Scientist: The target is a chagasin domain-containing protein of the proteinase inhibitor I42 family, from bacteria, and the binder is a nanobody.
Target sequence: MKVKAGEEFTISLKANPTTGYGWQLVSPLDPNLLKLMGSRFERKPSQQKLMGAGGHTVWTFKALGPGKADLLFHYQRPWEKDQEPARRKSFTVVID
Starting nanobody, numbered straight along the chain: EVQLVESGGGLVQAGGSLRLSCVASGITIGNEWMAWYRQPPGNERDWVATIFGEYIFYADSVKGRFTVSRDNAKNTLYLQMNSLEPEDTATYYCWDLFHKIWGQGTLVTVSS

The predicted pose of the binder on its target:
């Protein structure tokens, strides 16, 4: 994905916290390239009454300078040590 | 900057109760995966409980005795510990999953 320095951007990852699973950013952030601004869980209004329906965890970053950054996310239960993550997602961010 | 500060630890007799606090800054705790962990003397850190929004999960060893809550106006996470046992003796830590930030810890000692 491509972004410009000084821009904020989001990465949206499908999540279902009723199972105890959540996304973790497991790759280090280069402080010259990216800043993590925050994250939030979002659910569609039509799914609010559906037990176990899930939603998305939206990660917000700010691009700080030109370069290339790799982001790796693991989907896991925070309390399960030394377990293989249930899901992995990776993104390459190119910053002009 | 994200910071977490625990307090409320101390010495208590078995069967007693304590309430721990974790004051957060730099984040809004209602939007974060937050957890309590504990480290018994000479042992590894163990998971106690996790909260995310309305979802709360407990370790089997504390279920029914410990309760997690939060006060969004004070940006504070709580751990109410009832029916304490000597095995609950540990340094208790607050944890933020997204930022991977620990607090400094607060010591709880349960005497028999």
């Amino acid at each position: 994905m491509k972004v410009k320095a000084g821009e904020e951007f989001t990465i949206s990852l499908k999540a279902n916290p009723t199972t105890g699973y959540g996304w973790q950013l497991v790759s280090p952030l280069d402080p010259n390239l990216l800043k993590l601004m925050g994250s939030r869980f979002e659910r569609k209004p039509s799914q609010q009454k559906l037990m176990g329906a899930g939603g998305h965890t939206v990660w917000t970053f700010k691009a700080l300078g030109p370069g290339k950054a790799d982001l790796l996310f693991h989907y896991q239960r925070p309390w399960e040590k030394d377990q293989e993550p249930a899901r992995r997602k990776s993104f390459t961010v190119v910053i002009d | 900057e994200v910071q977490l500060v625990e307090s409320g630890g101390g010495l208590v007799q078995a069967g007693g109760s304590l309430r721990l606090s974790c004051v957060a800054s730099g984040i809004t705790i209602g939007n974060e995966w937050m957890a309590w962990y504990r480290q018994p003397p000479g042992n590894e850190r163990d998971w106690v409980a996790t909260i995310f929004g309305e979802y709360i999960f407990y370790a089997d060893s504390v279920k029914g005795r410990f309760t997690v809550s939060r006060d969004n106006a004070k940006n504070t996470l709580y751990l109410q510990m009832n029916s304490l046992e000597p095995e609950d003796t540990a340094t208790y830590y607050c944890w933020d999953l997204f930022h991977k930030i620990w607090g400094q810890g607060t010591l709880v000692t349960v005497s028999s």
Every structure here is a computer model, and every verdict rests on how the modelled interface is judged, not on a measured affinity. The first mutant has serine in place of Trp33, in CDR1, the first binding loop. What is the effect?

Colleague: The predicted effect is negative. Why is harder to say: neither the parent nor the mutant settles into a pose we can trust, so there are no contacts to compare. The starting design stays the parent.

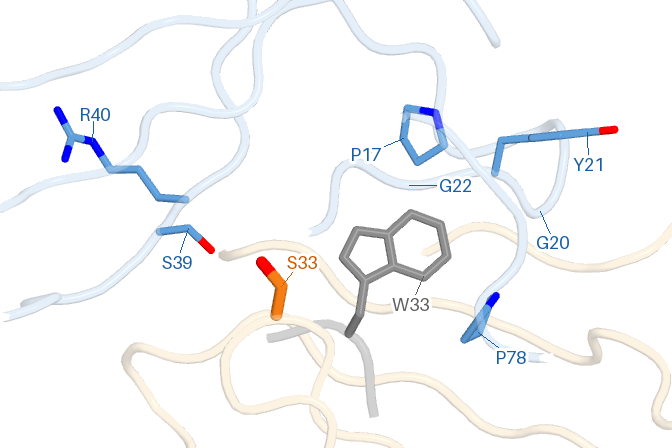
Serine in place of Trp33, with the old side chain in gray, the new one in orange and target residues including Pro17, Tyr21 and Pro78 in blue. In every panel, a dashed line is a polar contact in that particular model; the text follows the consensus of the predictions, so the two can differ.

Scientist: Next, two changes together: tryptophan in place of Phe52 in CDR2, and tyrosine in place of Phe98 in CDR3. Both swap one aromatic for another.

Colleague: Predicted binding is reduced. The pose is still unreliable before and after, so the contacts explain nothing, and the two changes can't be separated. The parent is unchanged.

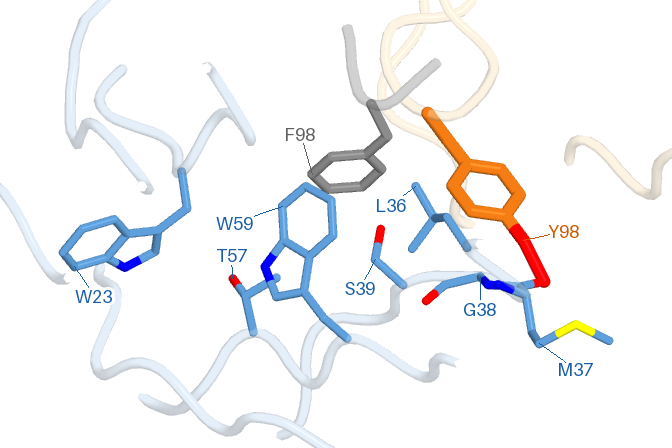
Tyrosine in place of Phe98, drawn with target residues including Leu36, Gly38 and Trp59.

Scientist: Now a mutant with three changes: alanine in place of Glu32 in CDR1, and, in CDR3, valine in place of Leu97 and leucine in place of Phe98.

Colleague: Predicted affinity falls. Again there is no dependable pose on either side, so no cause can be read and none of the three can be singled out. We keep the same parent.

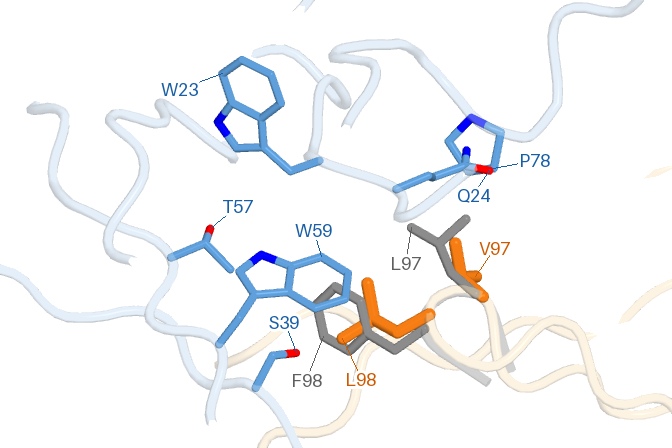
Leucine in place of Phe98 and valine in place of Leu97, drawn with target residues including Gln24, Trp59 and Pro78.

Scientist: Two more on that parent: aspartate in place of Asn31 in CDR1, and threonine in place of Ile56 in CDR2.

Colleague: Predicted binding is improved, and this mutant becomes the parent. The model now gives a pose we can read, yet the new side chains do little in it: Asp31 only grazes the target's Ser39, and Thr56 holds no steady contact. The contacts don't account for the gain, and the pair can't be split.

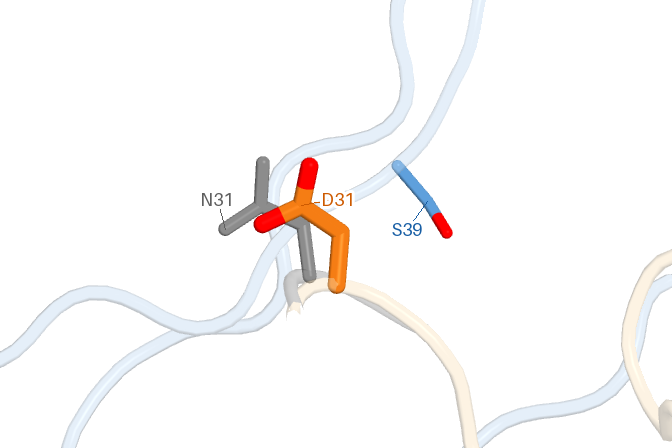
Aspartate in place of Asn31, drawn with the target's Ser39.

Scientist: With Asp31 and Thr56 in place, what does leucine in place of Gly53, in CDR2, do?

Colleague: Predicted affinity rises by a wide margin, and Leu53 joins the parent. Glycine has no side chain to offer and makes no steady contact, whereas the leucine lies against the target's Phe41. The likely reason is that a nonpolar side chain suits that nonpolar ring. As the only change, it gets the credit.

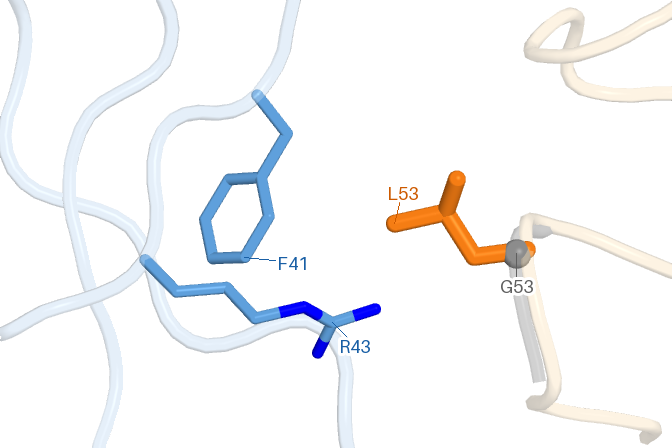
Leucine in place of Gly53, drawn with the target's Phe41 and Arg43.

Scientist: Three changes to the new parent: asparagine in place of Asp31, threonine in place of Leu53 and phenylalanine in place of Tyr55.

Colleague: The predicted effect is negative, so the parent stands. Thr53 loses the packing on the target's Phe41. Phe55 still covers the target's Pro17 and Thr18, but the hydrogen bond from Tyr55 to the target's Arg43 is gone, presumably because phenylalanine lacks the hydroxyl. Position 31 has no steady contact either way. How much each change costs is unknown.

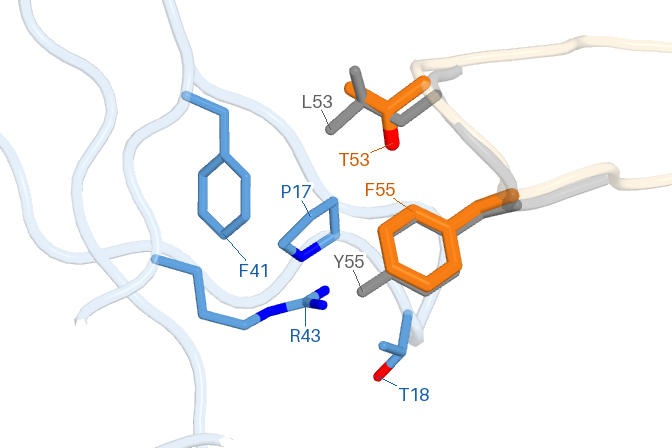
Phenylalanine in place of Tyr55 and threonine in place of Leu53, drawn with the target's Pro17, Thr18, Phe41 and Arg43.

Scientist: A single change next: leucine in place of Phe52, the CDR2 residue that sits against the target's Pro17 and Phe41.

Colleague: Predicted binding is strongly reduced, and the parent stays. Leu52 keeps Pro17 but loses Phe41. Leucine is nonpolar too, so greasiness alone seems not to be enough; the missing aromatic ring may be what matters. With nothing else altered, the loss belongs to this position.

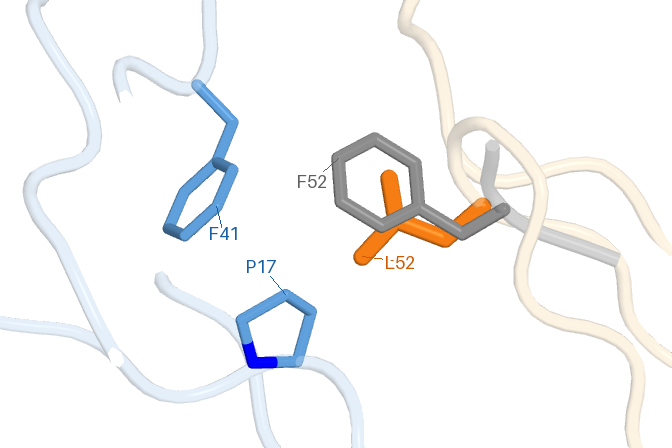
Leucine in place of Phe52, drawn with the target's Pro17 and Phe41.

Scientist: What about isoleucine at that same Phe52, combined with leucine in place of Phe98 and arginine in place of Lys100, both in CDR3?

Colleague: Predicted affinity falls sharply, and the parent is kept. Ile52, like leucine, holds Pro17 and loses the target's Phe41, and the binder's Trp33 also gives up Pro17. The CDR3 changes look harmless by contact: Leu98 rests on the target's Leu36, Gly38 and Trp59 just as Phe98 does, and Arg100 hydrogen-bonds to the backbone of Leu25, which Lys100 only brushes. Position 52 is the likelier culprit, though the trio doesn't prove it.

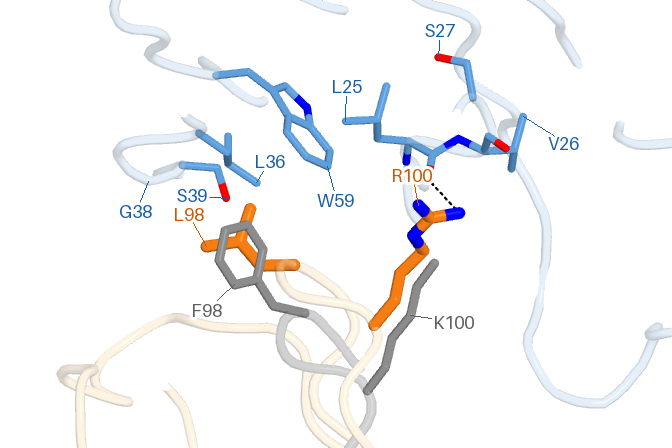
Leucine in place of Phe98 and arginine in place of Lys100, drawn with target residues including Leu25, Leu36 and Trp59.

Scientist: Another set: aspartate in place of Thr28 and arginine in place of Glu32, both in CDR1, with histidine in place of Phe52.

Colleague: The predicted effect is strongly negative; no change of parent. His52 is left with a faint touch on Pro17 and nothing on the target's Phe41, perhaps because its ring is smaller and more polar. Leu53 picks up Pro17, but Trp33 loses it and Leu97 lets go of the target's Gln24. Positions 28 and 32 have no steady contact before or after, so their share is unclear.

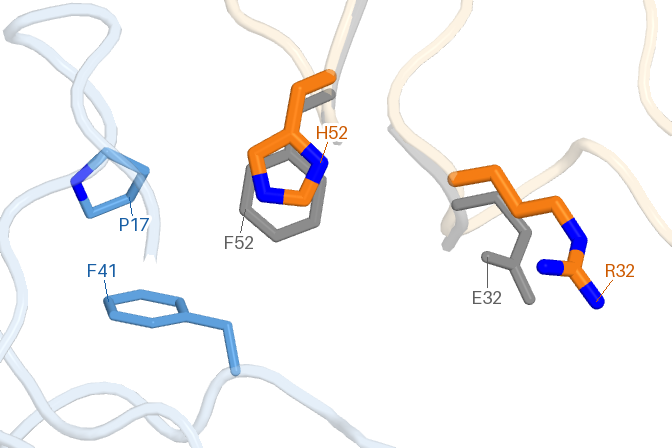
Histidine in place of Phe52 and arginine in place of Glu32, drawn with the target's Pro17 and Phe41.

Scientist: Then threonine in place of Leu53, methionine in place of Phe57 in CDR2, and histidine in place of Phe98.

Colleague: Predicted binding drops a long way, and the parent remains. The mutant has no trustworthy pose, so we can only list what the parent has at stake: Leu53 on the target's Phe41, Phe57 against Thr18, Thr19, Gly20 and Trp79, and Phe98 on Leu36, Gly38 and Trp59. Three packing residues change at once, and the damage can't be divided among them.

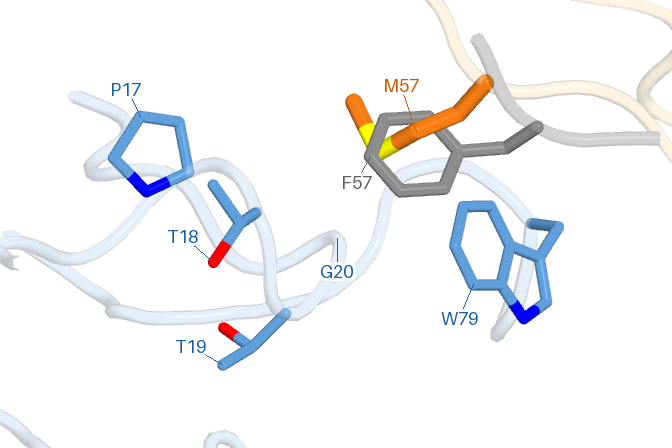
Methionine in place of Phe57, drawn with the target's Pro17, Thr18, Thr19, Gly20 and Trp79.

Scientist: Isoleucine in place of Trp33, glutamate in place of Tyr55 and threonine in place of Phe98?

Colleague: Predicted affinity is far lower, so the parent holds. No reliable pose survives. In the parent, Trp33 spreads over the target's Pro17, Gly20, Tyr21, Gly22 and Pro78, and isoleucine is probably too small to cover that much. Tyr55's packing and hydrogen bond, and Phe98's packing, are also at risk, so the blame stays shared.

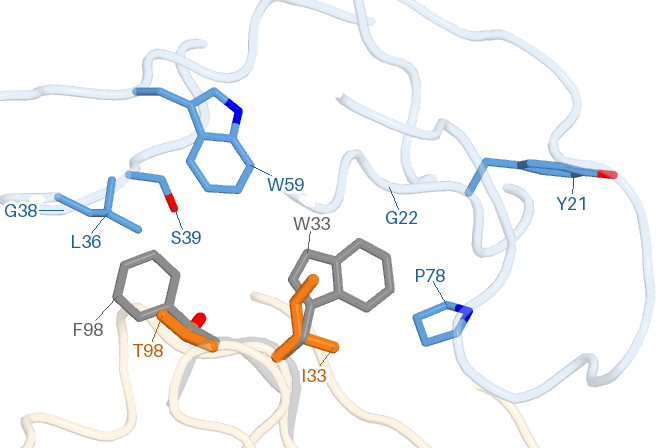
Isoleucine in place of Trp33 and threonine in place of Phe98, laid onto the earlier design's pose, with target residues including Tyr21, Leu36, Trp59 and Pro78.

Scientist: Now asparagine in place of Asp31, glycine in place of Leu53, and aspartate in place of Glu54, which forms a salt bridge with the target's Arg43.

Colleague: Predicted binding is much reduced, and the parent carries on. Gly53 leaves the target's Phe41 uncovered, and Asp54 loses the salt bridge. Aspartate has the same charge but a shorter side chain, which may be why. Trp33 also drops its contact with Pro78, while position 31 touches nothing steadily in either version. Leu53 has already shown its worth alone; the cost of the Glu54 change is not isolated.

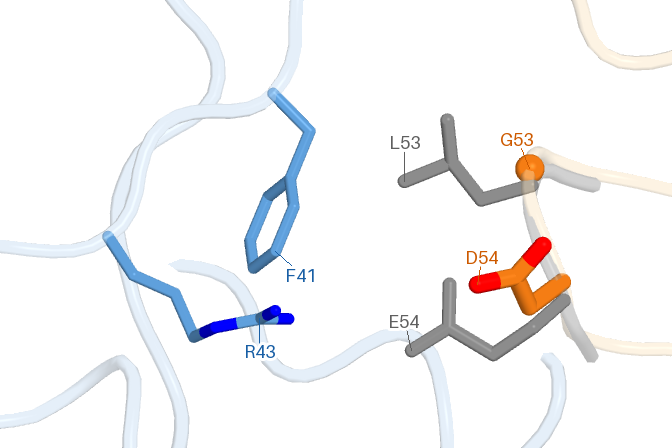
Glycine in place of Leu53 and aspartate in place of Glu54, drawn with the target's Phe41 and Arg43.

Scientist: Asparagine in place of Thr50 in CDR2, leucine in place of Phe57, and aspartate in place of Leu97?

Colleague: The predicted effect is negative, and large. The parent stays, and the mutant's pose can't be trusted. In the parent, Thr50 and Phe57 both lie on the target's Trp79, and Leu97 packs on Gln24 and Pro78. A charged aspartate is a doubtful substitute for leucine beside a proline, but the three changes can't be told apart.

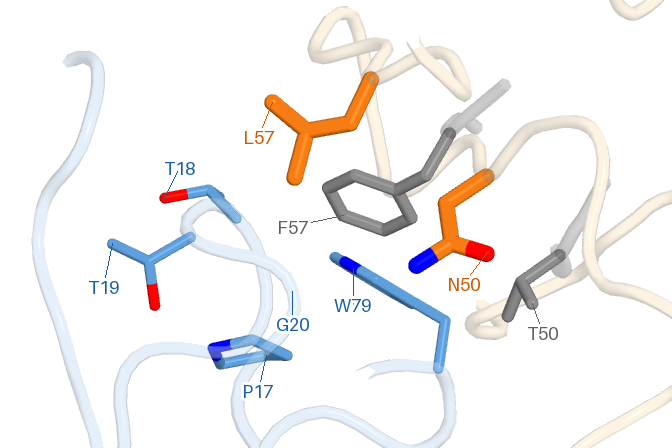
Leucine in place of Phe57 and asparagine in place of Thr50, drawn with target residues including Thr18, Gly20 and Trp79.

Scientist: Histidine in place of Phe98, this time alone?

Colleague: Predicted affinity falls, though less steeply than in many of the combinations. The parent is unchanged. His98 stays on the target's Trp59 and gains a hydrogen bond to Ser39, but gives up Leu36 and Gly38. The more polar ring probably suits this mostly nonpolar patch less well, and the new bond doesn't make up for it.

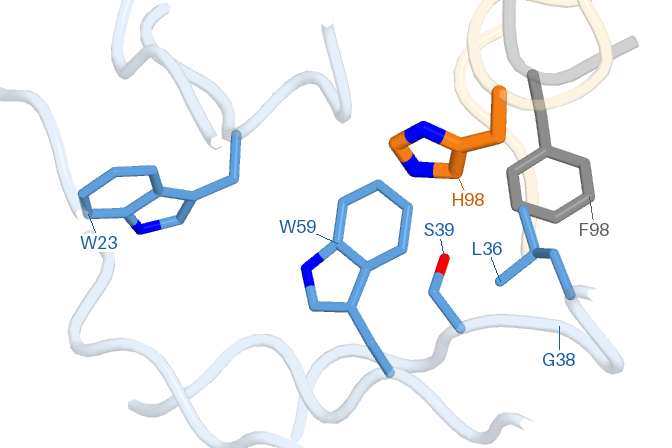
Histidine in place of Phe98, drawn with target residues including Leu36, Gly38, Ser39 and Trp59.

Scientist: Serine in place of Trp33, with lysine in place of Phe98?

Colleague: Predicted binding is heavily reduced, and the parent stays as it is. The pose is no longer dependable. Two broad packing residues are replaced, one by a small polar side chain and one by a charged one; neither seems suited to covering nonpolar surface. Which does more harm is open.

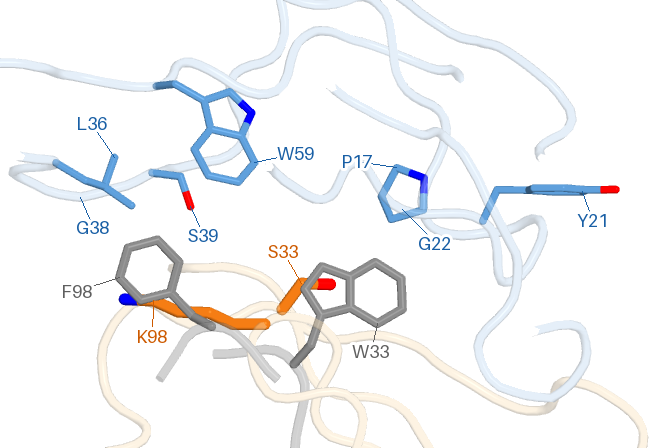
Serine in place of Trp33 and lysine in place of Phe98, drawn with target residues including Pro17, Tyr21, Leu36 and Trp59.

Scientist: Valine in place of Phe52, alongside tyrosine in place of Leu53?

Colleague: Predicted affinity falls by a large step, leaving the parent in place. Tyr53 looks good on paper: it keeps the target's Phe41, adds Pro17 and hydrogen-bonds to the backbone of Phe41. But Val52 holds only Pro17, and Trp33 loses Pro17. The smaller, non-aromatic valine may be the weak point, though tyrosine is never tested alone.

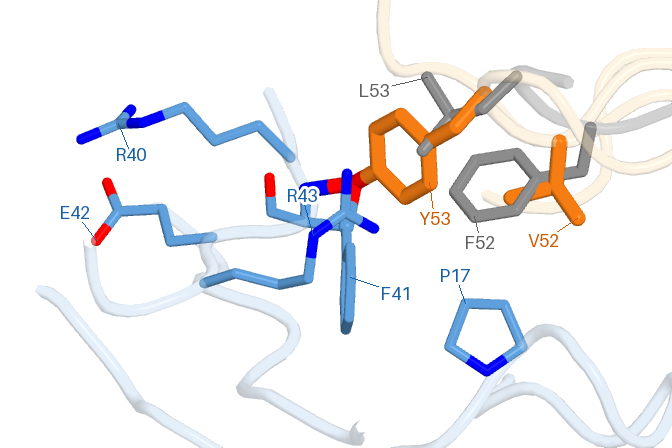
Tyrosine in place of Leu53 and valine in place of Phe52, drawn with target residues including Pro17, Phe41 and Arg43.

Scientist: Proline in place of Leu53, aspartate in place of Glu54 and aspartate in place of Phe98?

Colleague: The predicted effect is strongly negative, and the parent is retained. With no credible pose for the mutant, the parent's contacts show what is at risk: packing on the target's Phe41, the salt bridge with Arg43, and packing on Leu36, Gly38 and Trp59. A negative charge at 98 is an unlikely match for that last patch, but the result belongs to all three changes.

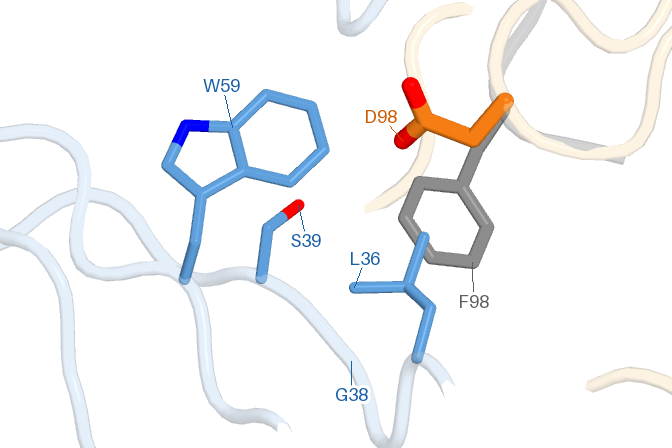
Aspartate in place of Phe98, laid onto the earlier design's pose, with the target's Leu36, Gly38, Ser39 and Trp59.

Scientist: Three neighbours in CDR3: glycine in place of Leu97, leucine in place of Phe98 and phenylalanine in place of His99?

Colleague: Predicted binding is improved, and this mutant becomes the parent. Gly97 barely reaches Gln24 and no longer packs on Pro78, but the binder's Trp95 now covers that proline. Leu98 keeps all of Phe98's contacts. Phe99 packs on the target's Leu36, where His99 has no steady contact, plausibly because its ring is less polar. The credit belongs to the trio.

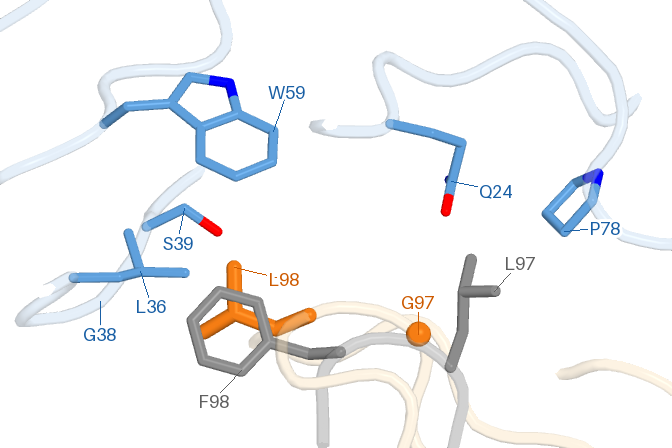
Leucine in place of Phe98 and glycine in place of Leu97, drawn with target residues including Gln24, Leu36, Trp59 and Pro78.

Scientist: So which design is best overall?

Colleague: This last one, predicted to be far better than the start. It carries Asp31, Leu53, Thr56, Gly97, Leu98 and Phe99.
Final nanobody: EVQLVESGGGLVQAGGSLRLSCVASGITIGDEWMAWYRQPPGNERDWVATIFLEYTFYADSVKGRFTVSRDNAKNTLYLQMNSLEPEDTATYYCWDGLFKIWGQGTLVTVSS

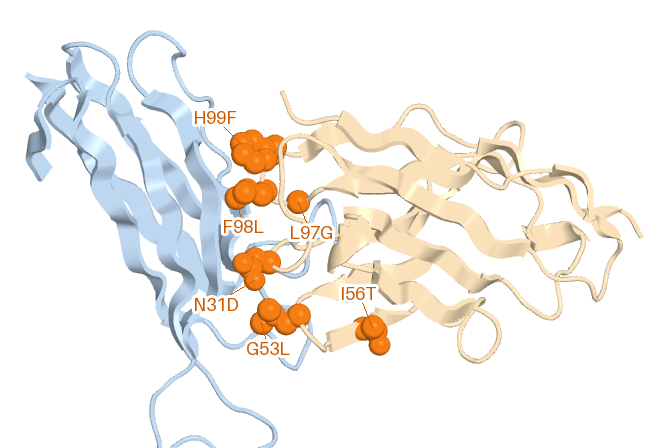
The whole final complex, with the target in pale blue, the binder in pale orange and the side chains that differ from the start as orange spheres.

Scientist: What does this target want from a binder?

Colleague: Mostly nonpolar side chains that cover its exposed rings and prolines, with a few well-placed polar contacts. The clearest lessons come from single changes. The predictions favor phenylalanine at 52, touching both Pro17 and Phe41: leucine alone costs a lot, and isoleucine, valine and histidine all lose Phe41 in mutants that fare badly. They favor leucine over glycine at 53, against Phe41.

At 98, they favor a nonpolar side chain over Leu36, Gly38 and Trp59. Histidine alone is worse, and threonine, lysine and aspartate appear only in losing sets. Leucine keeps the contacts, but appears in losing and winning sets alike.

Other positions carry more doubt. Keeping tryptophan at 33 looks wise, since serine alone lowers the prediction even in the start, where the pose is unclear. Phe57 and Thr50 cover Trp79, and their replacements are tested only in losing groups. The same holds for Glu54, whose salt bridge with Arg43 the shorter aspartate loses, and for Tyr55, which packs and hydrogen-bonds. Phe99 on Leu36 looks useful, but comes with two other changes. Lys100 hydrogen-bonds to the backbone of Leu25 in the final model, and arginine can do so too.

What to avoid, then, is shrinking the aromatics at 33 and 52, putting charge at 98, or trading away the partners of Phe41 and Arg43. An added hydrogen bond is no guarantee either: His98 gains one and is still predicted to bind less well.